# A helical minibinder against Methanoregula ferredoxin

The binder covered a patch of ferredoxin from Methanoregula sp. where cysteine-bearing loops met helical segments. A leucine and a proline formed its nonpolar portion, with serines, a threonine and acidic aspartates nearby.

Target sequence: MKVTIDRMQCVSCGSCWDTCPILFVQNAEDSFSEIVPEYQEKGDPATSIILPDTIDCARDAADLCPAAIITIVE

Starting design, 73 residues: SNDEMRARKLLFSFGFHLEKYRKAIAAPGKTSPRKIELIKMKLRNTLKQLEKYENIEEVRKEIEEAKEIVKQL

Computed backbone of the complex, before any changes:
Amino acid sequence: MKVTIDRMQCVSCGSCWDTCPILFVQNAEDSFSEIVPEYQEKGDPATSIILPDTIDCARDAADLCPAAIITIVE
Amino acid sequence: SNDEMRARKLLFSFGFHLEKYRKAIAAPGKTSPRKIELIKMKLRNTLKQLEKYENIEEVRKEIEEAKEIVKQL
């Protein structure tokens, strides 16, 4: 499973990093959601590496995002 | 204002999660109890953030309405 974020459409509501703090954090410079550095693909804040199965909270984060900017790629 | 715009984004998010909650309650068994509690937590956390803006007249009424909703969760 990989996760992508259309970060420029983020409304900074906090839902994703409240739901799945192991994967999402608020970027301090732009206030948008980003993939935590540990899981970023090539340092890209909008794209994860292939995630371990234990990070299943990403599905809830995507479903509960008011702006629908979080995509799960299987 | 910057604060009013921030409050309106939080109110948008609150309304989205409230609709998710109401749909889950209306269709028992379609949403897991764990996910229902997660949605309730989001409503509570968003209200906590909104309380910073309750002195802004343009959004005061909507924030008071959100307070009443959360009391009933």
């Amino acid at each position: 499973m990989k996760v992508t974020i259309d970060r420029m459409q983020c409304v900074s509501c906090g839902s994703c990093w409240d739901t799945c703090p192991i994967l999402f954090v608020q970027n301090a410079e732009d206030s948008f959601s980003e993939i935590v550095p540990e899981y970023q693909e090539k340092g890209d804040p909008a794209t994860s590496i292939i995630l371990p199965d234990t990070i299943d909270c990403a599905r809830d984060a995507a479903d509960l995002c008011p702006a629908a900017i979080i995509t799960i790629v299987e | 204002s910057n604060d009013e715009m921030r409050a309106r984004k939080l109110l948008f998010s609150f309304g989205f999660h409230l609709e998710k909650y109401r749909k889950a309650i209306a269709a028992p068994g379609k949403t897991s109890p764990r996910k229902i509690e997660l949605i309730k937590m989001k409503l509570r956390n968003t209200l906590k953030q909104l309380e910073k803006y309750e002195n802004i007249e343009e959004v005061r009424k909507e924030i008071e309405e959100a307070k009443e909703i959360v009391k009933q969760l």

However plausible they look, all structures and binding effects described here were computed, not measured. Each candidate carried one swap in the binder and was compared with the baseline, meaning the best design up to that point.

## Helix 1 and the target's loops

The first candidate carried Arg6Trp. In helix 1 of the binder, Arg6 hydrogen-bonded to the backbone of target Val11 and Ser12 and rested against Ser12. The variant was predicted to bind less tightly than the baseline. It had no reliably modelled placement, but tryptophan probably lacked the reach and hydrogen-bonding geometry that let arginine engage this loop.

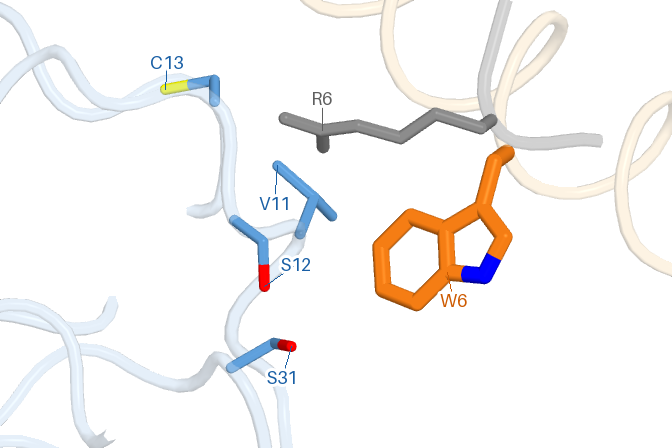
Arg6Trp beside target Val11, Ser12, Cys13 and Ser31, with the old side chain in gray, the new one in orange and target residues in blue. Only one of the repeated predictions is pictured each time, with dashes for its possible hydrogen bonds; the description keeps to bonds found in a majority of the models.

Phe16Lys changed a helix 1 ring that lay against target Leu64, Cys65 and Pro66. Predicted affinity was greatly diminished versus the baseline. The bound arrangement was uncertain, though a likely cause was that lysine brought a charge, costly to strip of water, onto a nonpolar surface.

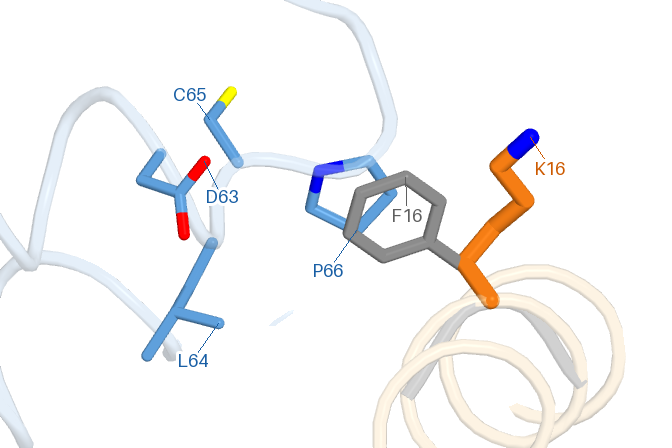
Phe16Lys, overlaid on the baseline's pose, with target Asp63, Leu64, Cys65 and Pro66.

Phe16Gly removed the side chain facing that same Leu64 to Pro66 stretch. This variant bound far worse, according to the prediction, and no dependable complex emerged. Glycine added no charge, so losing the ring appeared harmful in itself, although its flexibility may also have loosened the helix.

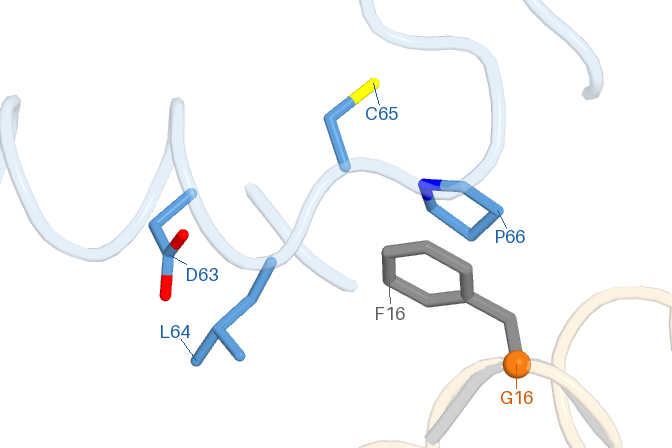
Phe16Gly, overlaid on the baseline's pose, with target Asp63, Leu64, Cys65 and Pro66.

## The polar side chains of helix 2

Arg34Lys exchanged one positive residue for another where binder helix 2 formed a salt bridge with target Asp60. Following the swap, the target was expected to be bound far worse than by the baseline. The new contacts could not be trusted. Charge alone was apparently insufficient, perhaps because arginine reaches farther and its flat end pairs well with a carboxylate.

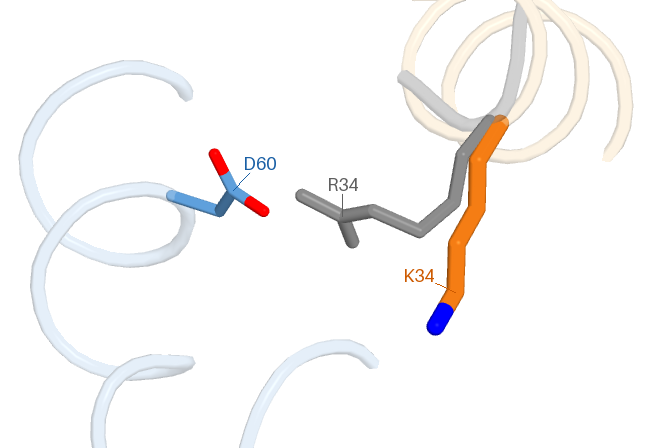
Arg34Lys with target Asp60.

Gln49Lys altered a residue farther along helix 2 that only grazed target Cys13. In predicted binding, the advantage went to the baseline by a wide margin. The variant had no well-defined position on the target, and the original light contact did not explain so large an effect.

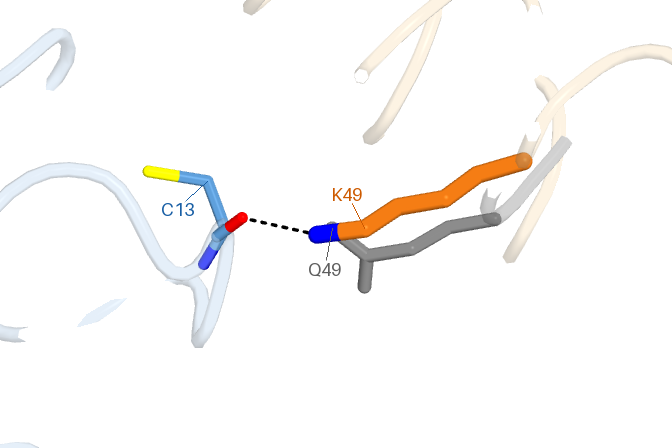
Gln49Lys with target Cys13.

Lys42Gln replaced a lysine that hydrogen-bonded to target Ser15 and Thr19, as well as to the Ser15 backbone, and leaned on Ser15 and Leu64. The variant was predicted to bind far more tightly, and it replaced the starting design as the baseline. Gln42 still touched Ser15 and hydrogen-bonded to Ser15 and Thr19, but gave up the backbone bond and the Leu64 contact. Elsewhere, binder Lys35 settled against target Asp60, and binder Met41 against target Asp18. A shorter, uncharged side chain may have let helix 2 seat more comfortably.

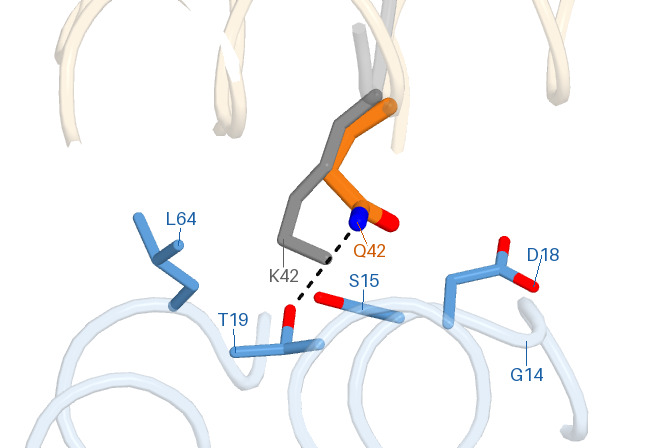
Lys42Gln with target Gly14, Ser15, Asp18, Thr19 and Leu64.

## Helix 1 and the amino terminus

Phe12Ile put a branched aliphatic side chain in place of a binder ring that rested on target Pro66. Computed affinity fell far below that of the baseline. No convincing bound structure was obtained. Aromatic faces stack well against proline, and isoleucine, though also hydrophobic, presumably could not reproduce that fit.

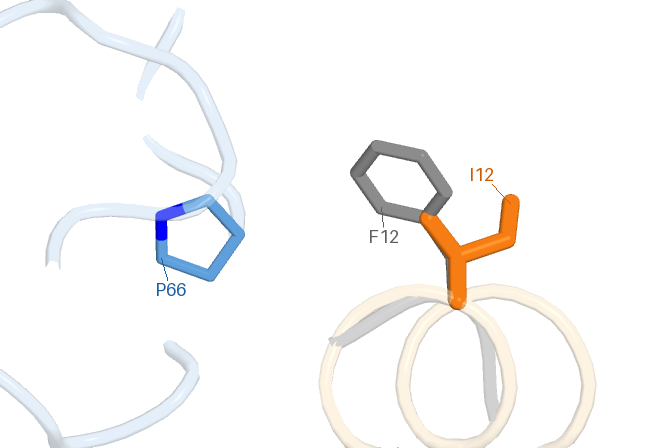
Phe12Ile with target Pro66.

Asn2Met lay at the beginning of helix 1, where the asparagine had no consistent contact with the target. The variant bound better, by the prediction, and was carried forward as a baseline holding both Met2 and Gln42. Methionine made no lasting contact either, so the interface did not explain the gain. Its greater preference for helices may have steadied the binder.

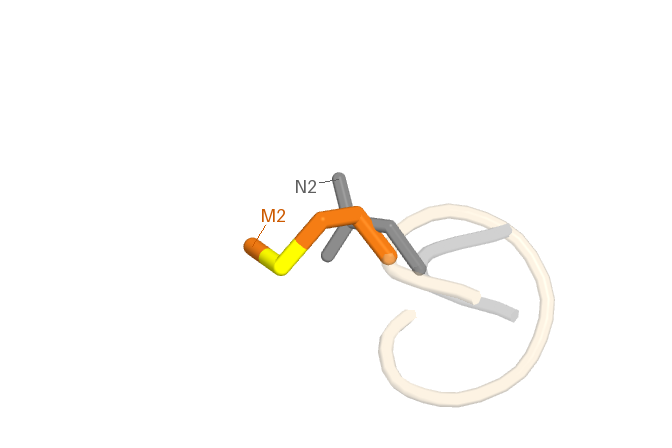
Asn2Met, with no target residue near enough to be drawn.

## Around target Asp60 and Leu64

Arg34Val placed a small nonpolar residue at the binder position that paired with target Asp60. After this swap, the target was expected to be bound worse than by the baseline. Val34 kept no regular contact with the target, and the missing salt bridge was the likely cost.

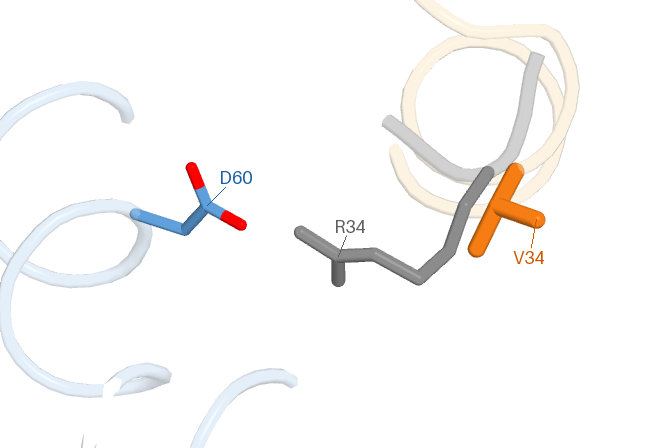
Arg34Val with target Asp60.

Phe16Lys was then applied to the updated baseline, again replacing the ring over target Leu64, Cys65 and Pro66. The computed binding comparison strongly favored the baseline. As before, the variant could not be placed with confidence, which suggested that the swaps at binder positions 2 and 42 had not eased the need for this hydrophobic contact.

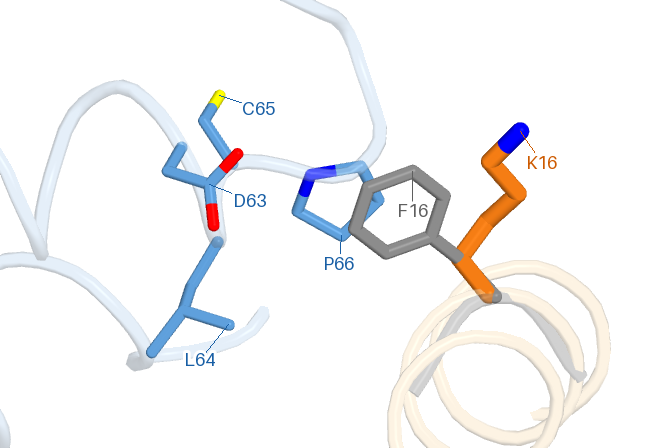
Phe16Lys, overlaid on the updated baseline's pose, with target Asp63, Leu64, Cys65 and Pro66.

Gln42Phe introduced an aromatic ring where glutamine touched target Ser15 and hydrogen-bonded to Ser15 and Thr19. The variant was predicted to bind far less tightly than the baseline. Phe42 pressed against target Ser15, Asp18 and Leu64, but the glutamine's hydrogen bonds were gone. So were those from binder Arg6 to the target's Ser12 backbone, from binder Asn45 to target Asp18, and from binder Gln49 to the target's Cys13 backbone. Such scattered losses suggested that the rigid ring was too bulky and shifted the binder on its site.

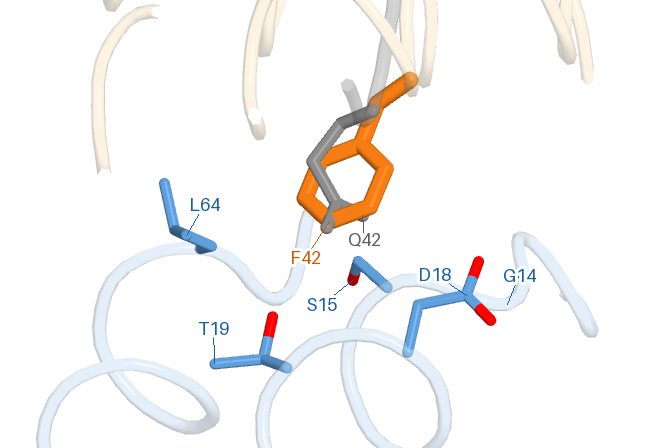
Gln42Phe with target Gly14, Ser15, Asp18, Thr19 and Leu64.

Leu38His changed a helix 2 leucine that lightly brushed target Thr19, Asp60 and Leu64. Modelled affinity was sharply diminished relative to the baseline. The complex was too uncertain to show new contacts. A flat, polar ring may have fitted poorly in a space that accommodated leucine.

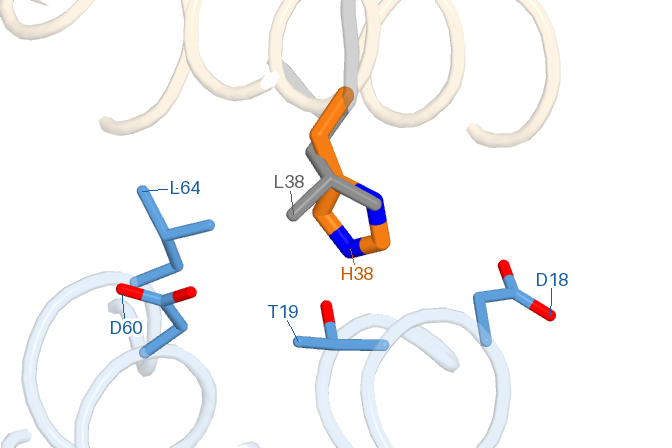
Leu38His, overlaid on the baseline's pose, with target Asp18, Thr19, Asp60 and Leu64.

## From the Ser12 loop to the target's helices

Arg6Lys kept the positive charge of the binder residue that lay against target Ser12 and hydrogen-bonded to the Val11 and Ser12 backbone. The variant bound worse than the baseline in the prediction. Lys6 had no persistent contact with the target. Together with the tryptophan result, this implied that the loop suited arginine's guanidinium group, which can donate hydrogen bonds to neighboring carbonyls at once.

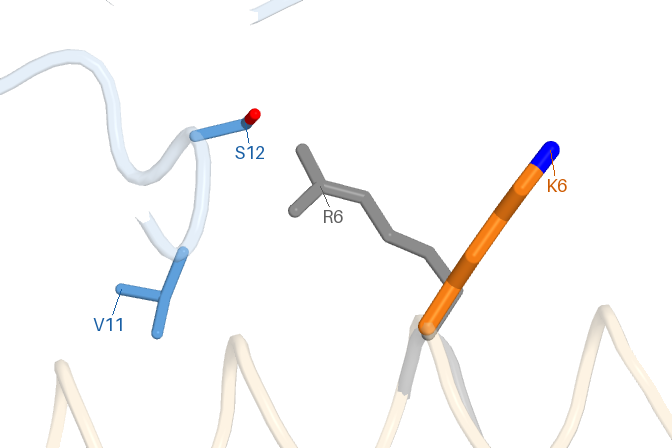
Arg6Lys with target Val11 and Ser12.

Arg34Leu substituted a helix-friendly hydrophobic residue for the salt-bridge partner of target Asp60. With this swap, the target was expected to be held less well than by the baseline. Leu34, like valine, did not engage the target consistently. All the replacements at this position thus pointed to a need for both the charge and the shape of arginine. The contacts did not explain why lysine, tried on an earlier baseline, had cost the most.

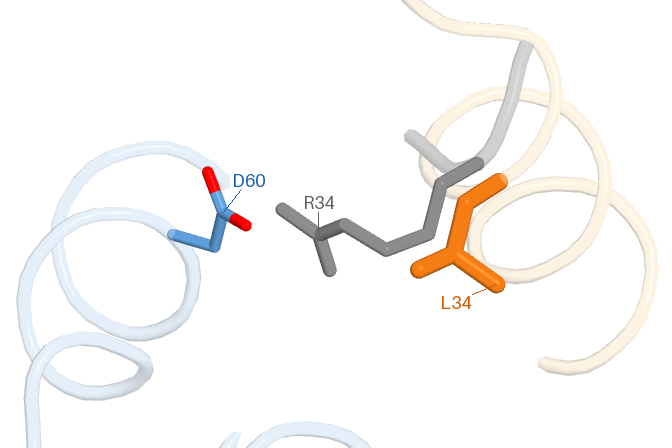
Arg34Leu with target Asp60.

Leu38Ile exchanged the leucine that skimmed target Thr19, Asp60 and Leu64 for its isomer. In modelled binding, the baseline held a large advantage. Ile38 sat against Thr19, and binder Gln42 gained a hydrogen bond to the target's Ser15 backbone, so the new contacts offered no clear reason for the drop. Given the histidine result as well, leucine's particular shape seemed to matter. Isoleucine branches closer to the backbone, which restricts how it can sit in a helix.

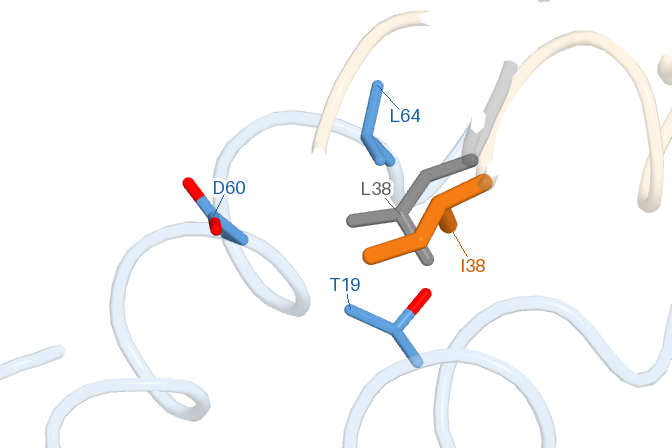
Leu38Ile with target Thr19, Asp60 and Leu64.

Gln42Leu put a nonpolar side chain of similar size in place of the glutamine that contacted target Ser15 and hydrogen-bonded to Ser15 and Thr19. The variant was predicted to bind far more tightly than the baseline, and the swap was kept. Leu42 nestled against Ser15 and Leu64 without those hydrogen bonds. Binder Ser13 also gained contact with target Cys13, and binder Leu38 with target Asp60. Across lysine, glutamine, phenylalanine and leucine, the site appeared to prefer a neutral, medium-sized side chain. The polar bonds may have done little more than replace bonds to water, whereas leucine could cover Leu64 without the bulk of a ring.

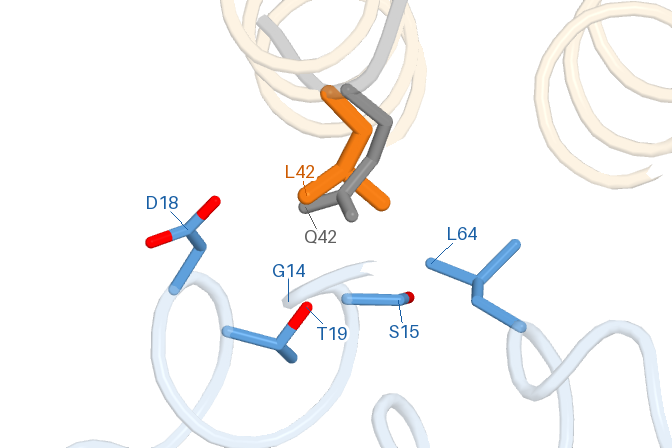
Gln42Leu with target Gly14, Ser15, Asp18, Thr19 and Leu64.

## The whole interface

The best design of the series carried Asn2Met/Lys42Leu. It was predicted to bind far better than the starting design, and its interface was modelled with confidence.

Final sequence: SMDEMRARKLLFSFGFHLEKYRKAIAAPGKTSPRKIELIKMLLRNTLKQLEKYENIEEVRKEIEEAKEIVKQL

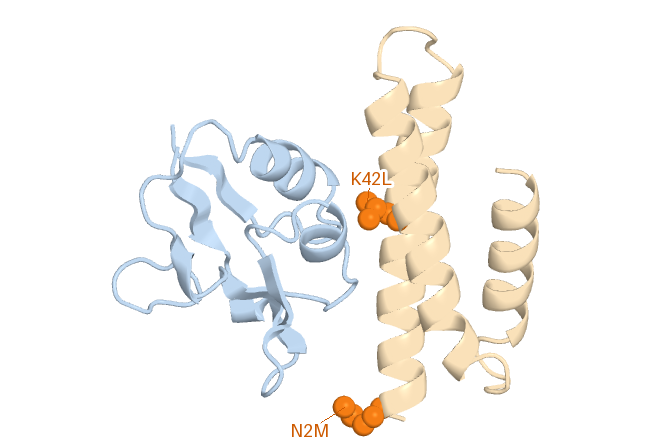
The whole final complex, with the target in pale blue, the binder in pale orange and the Asn2Met/Lys42Leu side chains as orange spheres.

On binder helix 1, the predictions favored aromatic rings over the target's nonpolar patch, with Phe12 on Pro66 and Phe16 across Leu64, Cys65 and Pro66. They also favored arginine at position 6 for the backbone of target Val11 and Ser12. Binder His17 hydrogen-bonded to target Ser15 and the Leu64 backbone, and binder Lys20 paired with target Asp63, but neither was varied. Methionine was preferred to asparagine at position 2, outside the interface.

On helix 2, the predictions favored Arg34 opposite target Asp60, with leucines at positions 38 and 42 covering the surface around target Ser15, Thr19 and Leu64. Glutamine was preferred to lysine at position 49, where it hydrogen-bonded to the target's Cys13 backbone in the final model. Binder Lys35, also never varied, bridged to target Asp60 and Asp63.

The changes to avoid, by these predictions, were removing either phenylalanine ring, placing a bulky ring at position 42, and putting lysine at position 16, 42 or 49. Even conservative swaps, arginine to lysine at 6 or 34 and leucine to isoleucine at 38, were disfavored, so this surface appeared to need the matching side-chain shape as well as the matching chemistry.